A tryptophan in a surface loop, just ahead of a Cys-Pro-Tyr sequence, was the most distinctive residue of the site this nanobody covered. The target was a bacterial glutathione S-transferase N-terminal domain-containing protein.

Target: MRVTDYPPPSSSSAGRSDPTSKAPVARQQVELYVTSWCPYCRKAEDFFRARGIPFKSYDIEKDNEAATRKNQLDKEGGVPFAVINGLTIHGFNPEVYADALRDSENAKIP

Starting nanobody: QVQLVESGGGLVQAGDSLRLACAASGITDSLDYMGWFRQAPGKEREYIARIDTRTGETYYADSVKGRYTISRDNAKNTAYLQMNSLKPEDTANYYCAAAASYVRGGAYSIKTYWGQGTQVTVSS

The predicted pose of the binder on its target:
Amino acid sequence: MRVTDYPPPSSSSAGRSDPTSKAPVARQQVELYVTSWCPYCRKAEDFFRARGIPFKSYDIEKDNEAATRKNQLDKEGGVPFAVINGLTIHGFNPEVYADALRDSENAKIP
Amino acid sequence: QVQLVESGGGLVQAGDSLRLACAASGITDSLDYMGWFRQAPGKEREYIARIDTRTGETYYADSVKGRYTISRDNAKNTAYLQMNSLKPEDTANYYCAAAASYVRGGAYSIKTYWGQGTQVTVSS
Repeated sequence: MRVTDYPPPSSSSAGRSDPTSKAPVARQQVELYVTSWCPYCRKAEDFFRARGIPFKSYDIEKDNEAATRKNQLDKEGGVPFAVINGLTIHGFNPEVYADALRDSENAKIP
Repeated sequence: QVQLVESGGGLVQAGDSLRLACAASGITDSLDYMGWFRQAPGKEREYIARIDTRTGETYYADSVKGRYTISRDNAKNTAYLQMNSLKPEDTANYYCAAAASYVRGGAYSIKTYWGQGTQVTVSS
């Protein structure tokens, strides 16, 4: 549904030698499970938008397949629920989200 | 744990008023919001109204603004939806919902509790 919000590459052309050599956006796999009535879900989405990180956002009240996947992964039952590079993260904490994005070599740890 | 029970639905005619009630029981001290959604046959569930349980601040969807009023009675843990000037397009199952935020490990989450719904049918 959502076409990626991937921002254009940095346009700082003149005077810059290496502004975006390791942009994490290209390697990130982010899925959010949300509801329409969830202010922390909006903050989670805004976190990725502000960083230009593409993500898929599933409204579990409208998408039964997404709700089933979330229930299989999430023992606690709340939102937002994130899967960032394979790491499941319950609730919104921007430091935890940032750590998951930086730790791309460990993204496959279950 | 929160249980929600709706009441007050029924069959009315266009132009009529109807008042829905949603009684919350269980661990209700943690509720941040109570609200109402509706779902007409073949349509997606629509968020229509919310009240902040601490401040009383309200929100309404444009489709019902000016015609519906949400309120609550804190002593009874009950939210009400007063629906005026009803139209046939207001026909739907109306669901009460309540949201509780919580913090675990420094992370903020919402858990939503749902009632079973009450049918409102508005005939022309």

All structures and changes in binding described here were computed, and none was measured at the bench. Residues are numbered sequentially along each chain, not by an antibody scheme.

In the starting model, the target's Trp37 was surrounded by the nanobody's Tyr33 (CDR1), Arg50 (CDR2), Phe37 and Tyr47 (framework), and Ala97, Ala99 and Thr112 (CDR3). The rest of CDR3 reached across neighboring parts of the target. Each round made substitutions in the current lead, initially the starting nanobody, and was compared with it.

The first round tested Lys111Arg in CDR3, where the lysine only grazed the target's Glu76. Predicted affinity was essentially unchanged. Arginine formed a hydrogen bond to the Glu76 backbone, but exposed bonds often add little because water can form them too. Lys111 stayed.

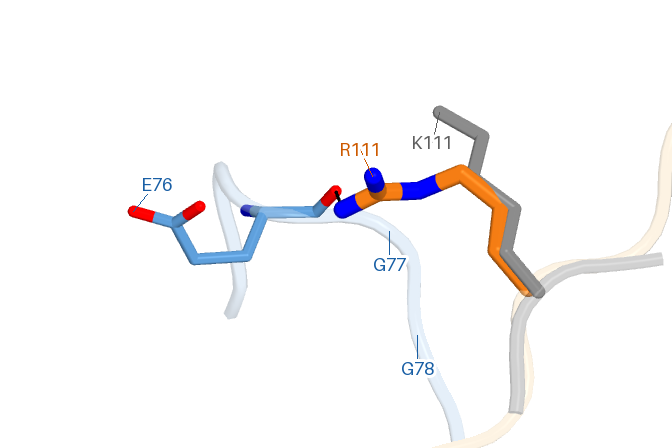
Lys111Arg beside the target's Glu76, Gly77 and Gly78, with the old side chain gray, the new one orange and target residues blue. The close-ups each come from a single predicted structure, whose polar contacts are dashed; the text counts only contacts that most of the models share.

Round 2 combined Ser101Tyr/Tyr108Ile in CDR3. Both original residues rested against the target's Tyr40, and Tyr108 also made a backbone-to-backbone hydrogen bond with Phe92. Predicted affinity fell. The variant could not be placed reliably, so either added bulk at 101 or the missing ring at 108 could have been responsible.

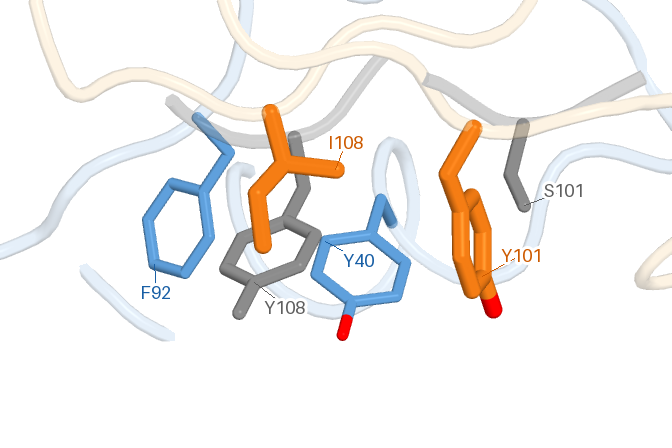
Ser101Tyr/Tyr108Ile with the target's Tyr40 and Phe92.

Next came Tyr102Ala, trimming a CDR3 ring that brushed the target's Glu76 and Gly78. The substitution was predicted to be neutral and was not kept. Alanine made no lasting contact, which suggested that the ring contributed little at this stage.

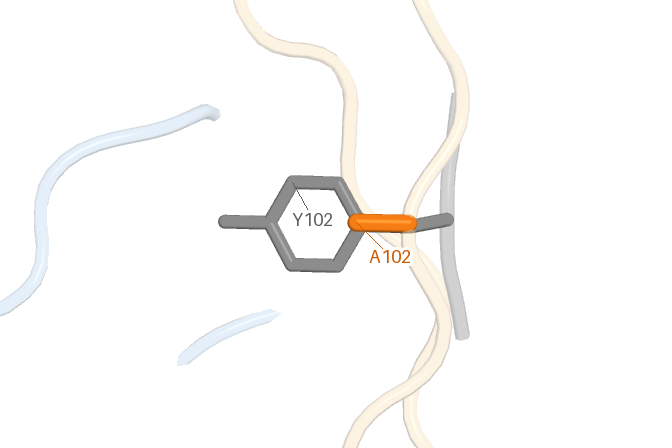
Tyr102Ala with the old binder overlaid on the new pose and no target residue close enough to draw.

Ala107His/Tyr108His, in round 4, replaced an alanine lying against the target's Gly91 and the tyrosine touching Tyr40 and Phe92. The pair was expected to reduce affinity. No dependable pose emerged. Histidine might have crowded the close approach to Gly91 or been a smaller, more polar partner for Tyr40.

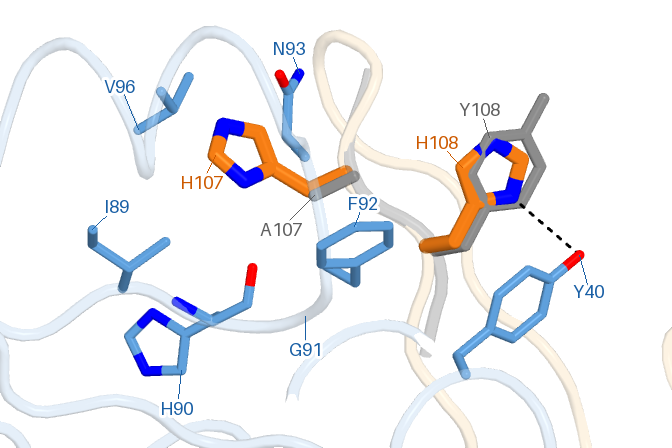
Ala107His/Tyr108His near the target's Tyr40, His90, Gly91, Phe92 and Asn93.

Round 5 introduced Tyr33Ser/Arg104Lys. Tyr33 packed against the target's Trp37, while Arg104 in CDR3 lay along Glu76 and formed a salt bridge with it. Predicted affinity held steady, and the lead was retained. Serine hardly reached Trp37, but lysine preserved both interactions with Glu76, suggesting that either positive side chain could serve there.

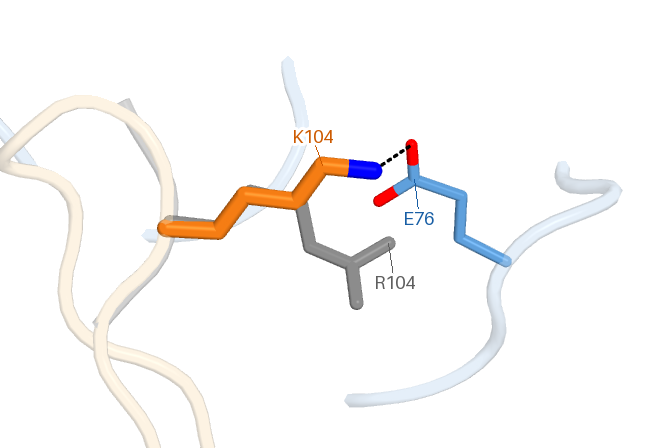
Arg104Lys with the target's Glu76.

In round 6, Tyr102Arg/Gly106Asp changed the lightly engaged tyrosine and a CDR3 glycine whose backbone hydrogen-bonded to the target's Asn93. Predicted affinity decreased. With the pose uncertain, the contacts offered no explanation, although replacing glycine can restrict the shapes a loop adopts.

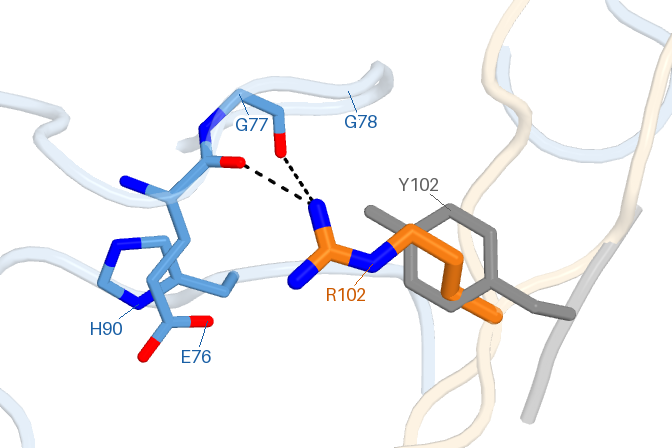
Tyr102Arg near the target's Glu76, Gly77, Gly78 and His90.

Tyr102Ile/Ile110Trp followed. Tyr102 skimmed the target's Glu76 and Gly78, whereas Ile110 in CDR3 packed against Cys38 and Tyr40 and paired its backbone with that of Val79. The predicted effect was neutral, so neither substitution was adopted.

Ile102 had no steady partner, while Trp110 kept the old contacts and added Trp37 and Pro39. The nanobody's Ser101 and Thr112 gained hydrogen bonds to Tyr40 and Trp37, respectively, but its Tyr33 came away from Trp37. The gains may have been offset by the cost of accommodating a large ring.

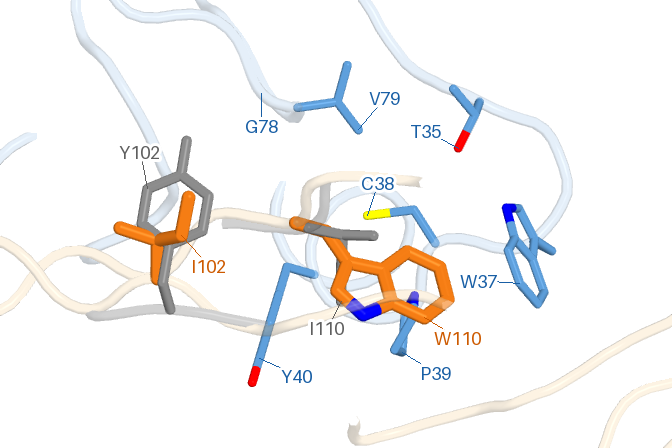
Tyr102Ile/Ile110Trp with the target's Trp37, Cys38, Pro39, Tyr40 and Val79.

Round 8 tried Gly106Ser/Tyr108Glu at the residues whose backbones bonded to the target's Asn93 and Phe92. The result was a predicted loss, without a trustworthy pose. Glutamate was plausibly a poor replacement for a ring against the target's Tyr40. Every variant lacking Tyr108 had fared worse, though each carried a second substitution.

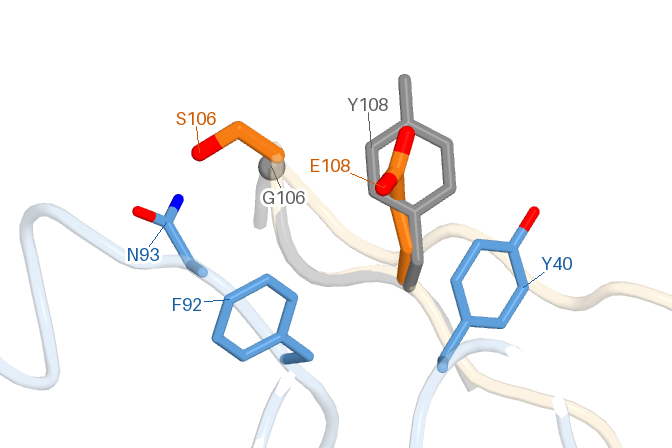
Gly106Ser/Tyr108Glu laid onto the earlier pose, with the target's Tyr40, Phe92 and Asn93.

Tyr102Leu/Gly106Glu, in round 9, again altered the tyrosine near the target's Glu76 and the glycine bonded to Asn93. It was predicted to be deleterious and gave no reliable placement. Since position 102 had tolerated alanine and isoleucine, losing Gly106 seemed the likelier cause.

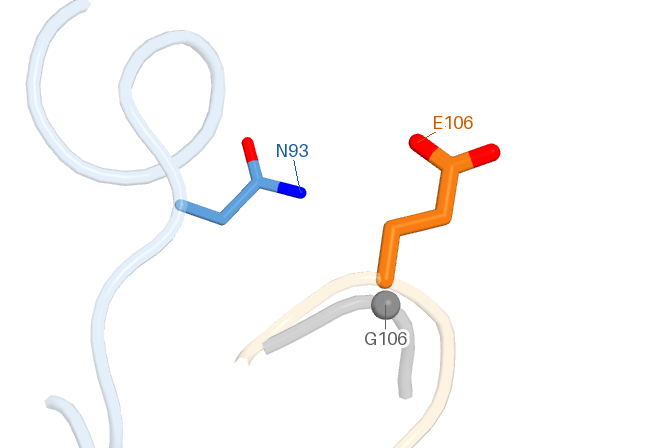
Gly106Glu beside the target's Asn93.

Round 10 made the single substitution Ile110Met, at the residue lying against the target's Cys38 and Tyr40. Predicted affinity rose, and the variant became the current lead.

Methionine packed against Cys38 and Pro39 and kept the backbone bond to Val79. The hydrogen bonds from the nanobody's Ser101 to Tyr40 and from Thr112 to Trp37 appeared again, this time with Tyr33 still in contact. A flexible, unbranched hydrophobic chain probably fitted this surface more easily than isoleucine or tryptophan.

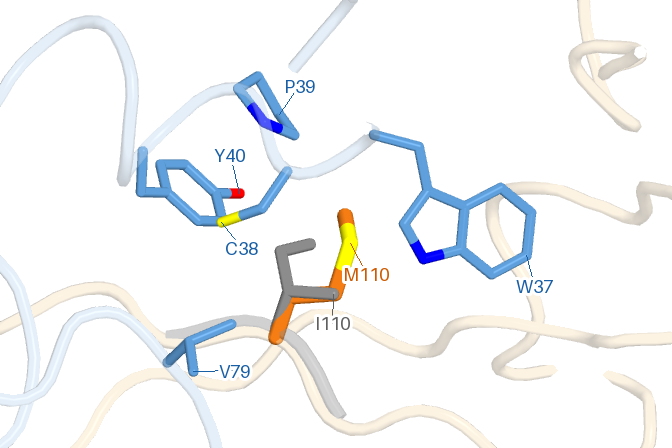
Ile110Met among the target's Trp37, Cys38, Pro39, Tyr40 and Val79.

Round 11 applied Gly35Asn/Ser101Asn. Gly35 in CDR1 scarcely met the target's Trp37, and Ser101 both touched and hydrogen-bonded to Tyr40. This brought a predicted gain, and both substitutions were carried forward.

Asn35 and Met110 now packed against Trp37, while Asn101 touched Tyr40 without the hydrogen bond. The nanobody's Tyr33 and Arg50 lost Trp37, and Tyr102 lost a hydrogen bond it had by then formed with the target's Gly77 backbone. These mixed changes did not clearly explain the result.

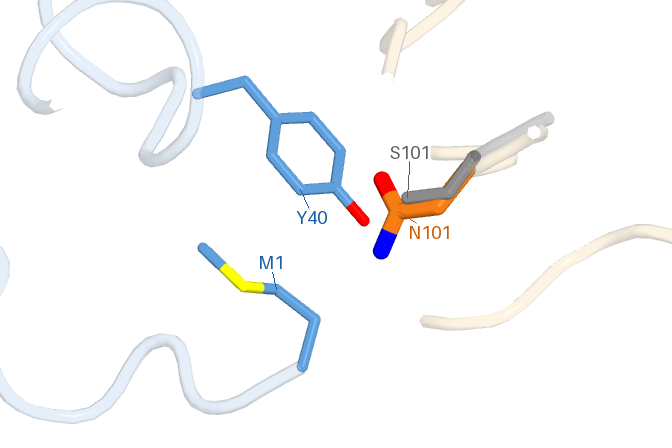
Ser101Asn with the target's Met1 and Tyr40.

Leu31Ile/Asn101Phe, in round 12, changed a CDR1 leucine with no stable target contact and the asparagine against the target's Tyr40. Predicted affinity increased, making this the current lead. Ile31 remained off the interface, Phe101 settled against Pro39, and the nanobody's Met110 added packing against Val79. Aromatic rings pair well with proline, so Phe101 was the likelier contributor, although it was not tested alone.

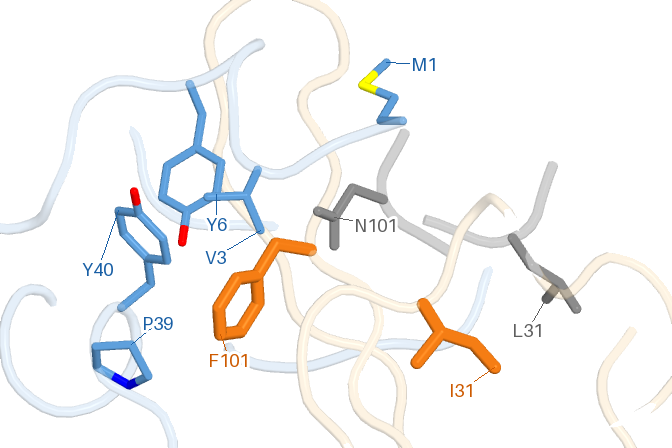
Leu31Ile/Asn101Phe with the target's Val3, Tyr6, Pro39 and Tyr40.

Round 13 tested Asn35Gly, reverting a residue that packed against the target's Trp37. The reversion was expected to enhance affinity and entered the lead.

Glycine again made only slight contact, but the nanobody's Tyr33 regained Trp37 and reached Pro39. Framework Glu44 exchanged a salt bridge with the target's Lys62 for packing against it. Removing the side chain may have let Trp37 seat better, which would suggest that round 11 owed its gain to Asn101. A substitution accepted as part of a pair need not be helpful itself.

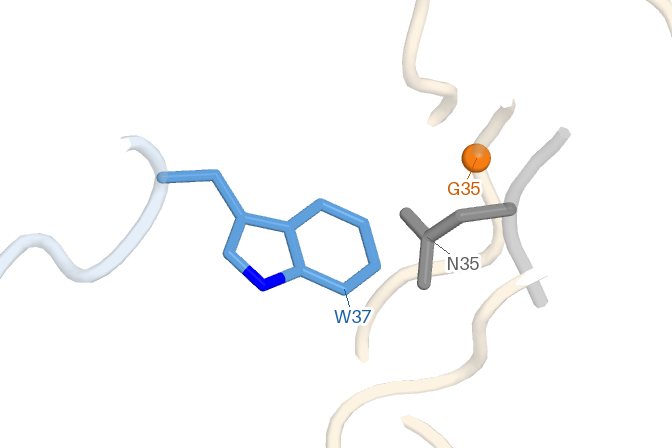
Asn35Gly beside the target's Trp37.

Phe101Leu/Tyr102Leu came next. In the current lead, Phe101 spanned the target's Pro39 and Tyr40, and Tyr102 again hydrogen-bonded to the Gly77 backbone. Predicted affinity fell. Leu101 touched only Tyr40 and Leu102 had no steady contact, losses that apparently outweighed new packing between the nanobody's Phe37 and the target's Glu61.

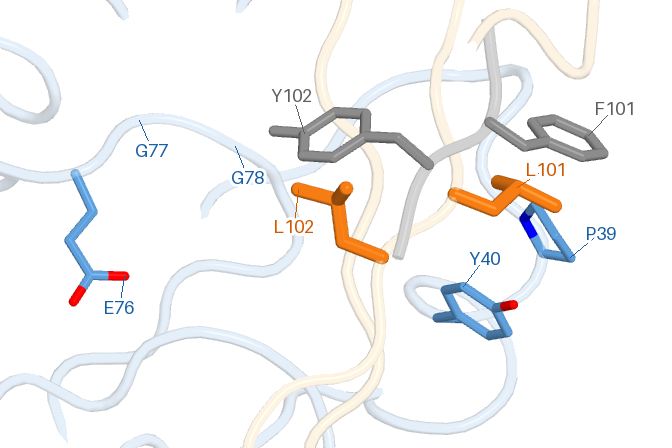
Phe101Leu/Tyr102Leu with the target's Pro39, Tyr40, Glu76, Gly77 and Gly78.

Round 15 paired Ala97Val/Tyr102Glu, changing an alanine against the target's Trp37 and the tyrosine bonded to Gly77. The pair was predicted to be deleterious.

Valine still touched Trp37, but glutamate found no partner. The nanobody's Thr112 lost its bond to Trp37 and Tyr47 left Ser36, while Phe37 reached Glu61 and Lys111 engaged Glu76 and Gly77. Valine may have shifted the fit, or the new negative charge may have been unwelcome near the target's Glu76.

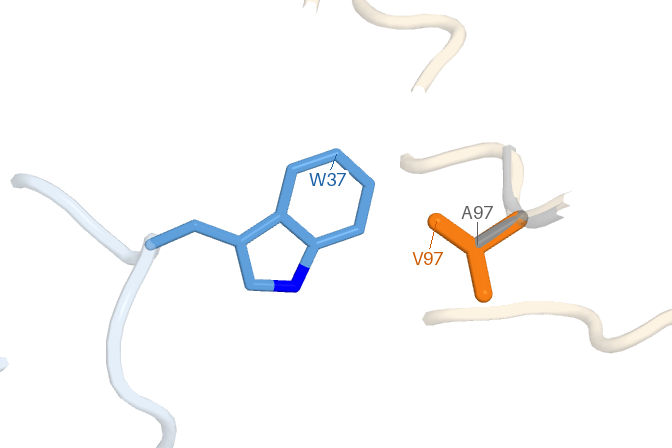
Ala97Val beside the target's Trp37, with the old binder overlaid on the new pose.

In round 16, Arg50Gly/Gly106Asp replaced an arginine lying against the target's Trp37 and the glycine bonded to Asn93. Predicted affinity decreased. Gly50 made no contact, while Asp106 kept the backbone bond and the nanobody's Tyr108 reached the target's Tyr6. Position 106 could therefore form that bond without glycine, and uncovering part of Trp37 may have contributed to the loss.

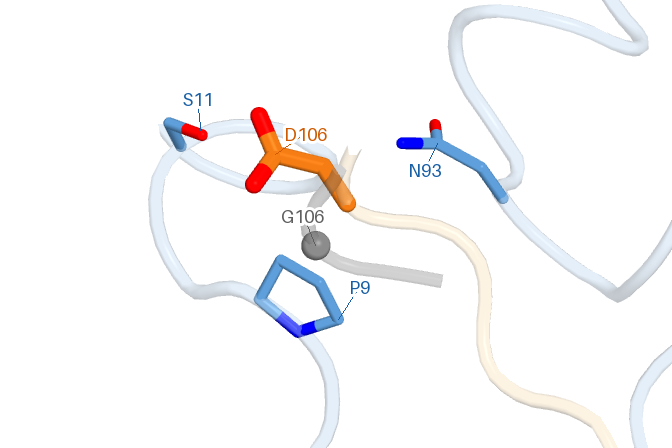
Gly106Asp near the target's Pro9, Ser11 and Asn93, with the old binder overlaid on the new pose.

Phe101Tyr, in round 17, added a hydroxyl to the ring resting on the target's Pro39 and Tyr40. Predicted affinity fell sharply. Tyrosine kept both contacts, although the nanobody's Tyr33 lost Pro39. The hydroxyl may have lacked room or a hydrogen-bonding partner, but the contacts did not account for so large an effect.

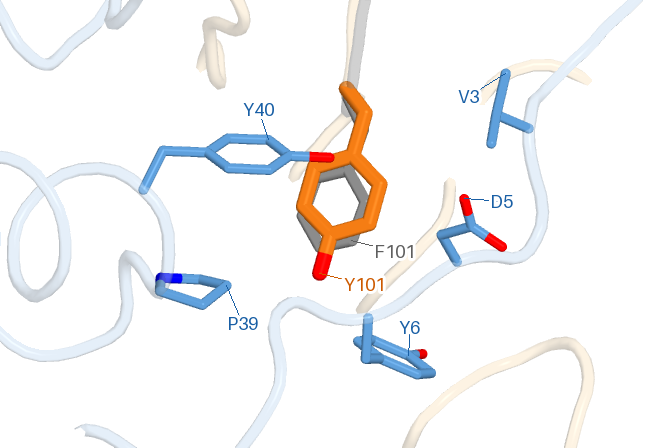
Phe101Tyr near the target's Val3, Asp5, Tyr6, Pro39 and Tyr40, with the old binder overlaid on the new pose.

Round 18 tested Ala97Pro, again at the alanine touching the target's Trp37. Predicted affinity barely moved, and alanine was retained. Proline maintained the packing while the nanobody's Thr112 lost its hydrogen bond to Trp37, suggesting that this bond was not essential.

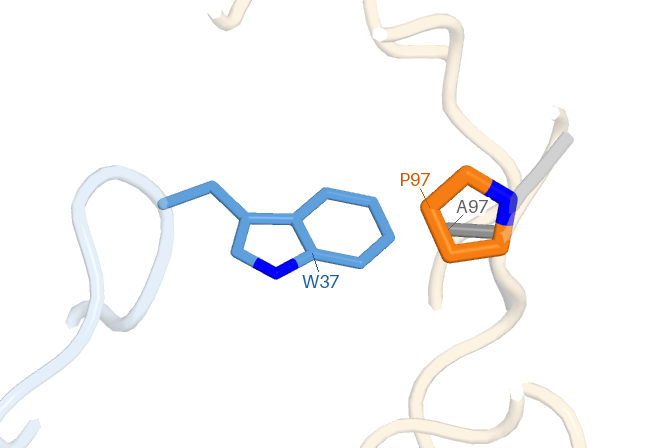
Ala97Pro beside the target's Trp37, with the old binder overlaid on the new pose.

Met34Phe/Phe101Trp, in round 19, enlarged a CDR1 residue that grazed the target's Trp37 and the ring covering Pro39 and Tyr40. A large predicted loss followed. Phe34 remained marginal to the interface, and Trp101 touched Tyr40 but not Pro39. Tryptophan may have been too large, or Phe34 may have disturbed the nanobody's core.

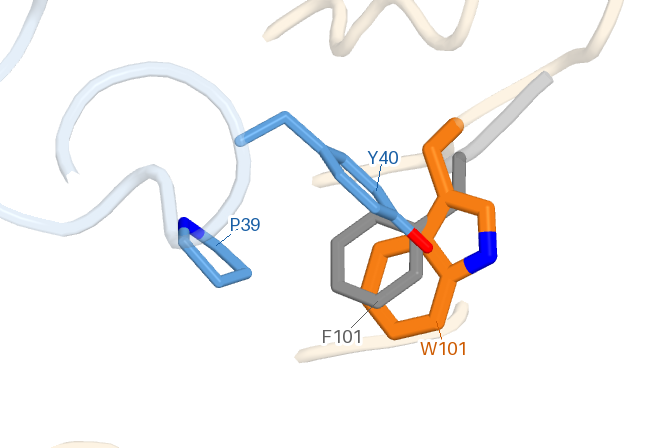
Phe101Trp with the target's Pro39 and Tyr40.

The best design overall was the lead from round 13, carrying Leu31Ile/Ser101Phe/Ile110Met. Its interface was modelled with confidence, and its predicted affinity was far above that of the starting nanobody.

Final nanobody: QVQLVESGGGLVQAGDSLRLACAASGITDSIDYMGWFRQAPGKEREYIARIDTRTGETYYADSVKGRYTISRDNAKNTAYLQMNSLKPEDTANYYCAAAAFYVRGGAYSMKTYWGQGTQVTVSS

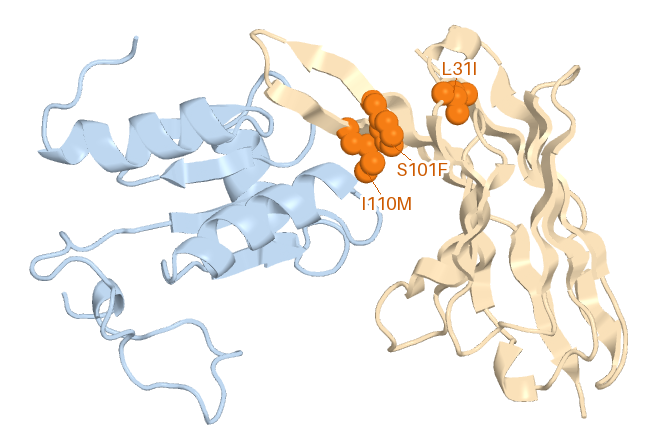
The final complex, with the target pale blue, the nanobody pale orange and side chains that differ from the start as orange spheres.

The predictions favored a binder that enclosed the target's Trp37 with Tyr33, Phe37, Tyr47, Arg50 and Thr112, while leaving room with glycine at 35 and compact residues at 97 and 99. Beside that pocket, they favored hydrophobic side chains of the right shape: phenylalanine at 101 over the target's Pro39 and Tyr40, and methionine at 110 against Trp37, Cys38 and Val79.

The favored CDR3 also kept backbone bonds from Gly106, Tyr108 and Met110 to the target's Asn93, Phe92 and Val79, respectively. Tyr108 lay against Tyr40, a positive residue at 104 met Glu76, and Tyr102, dispensable at first, bonded to Gly77.

The clearest things to avoid were tyrosine at 101 and asparagine at 35. Evidence from paired substitutions also argued against tryptophan or leucine at 101, removing Arg50, and replacing Gly106, Tyr108 or, in the improved lead, Tyr102. Extra contacts alone did not reliably raise predicted affinity.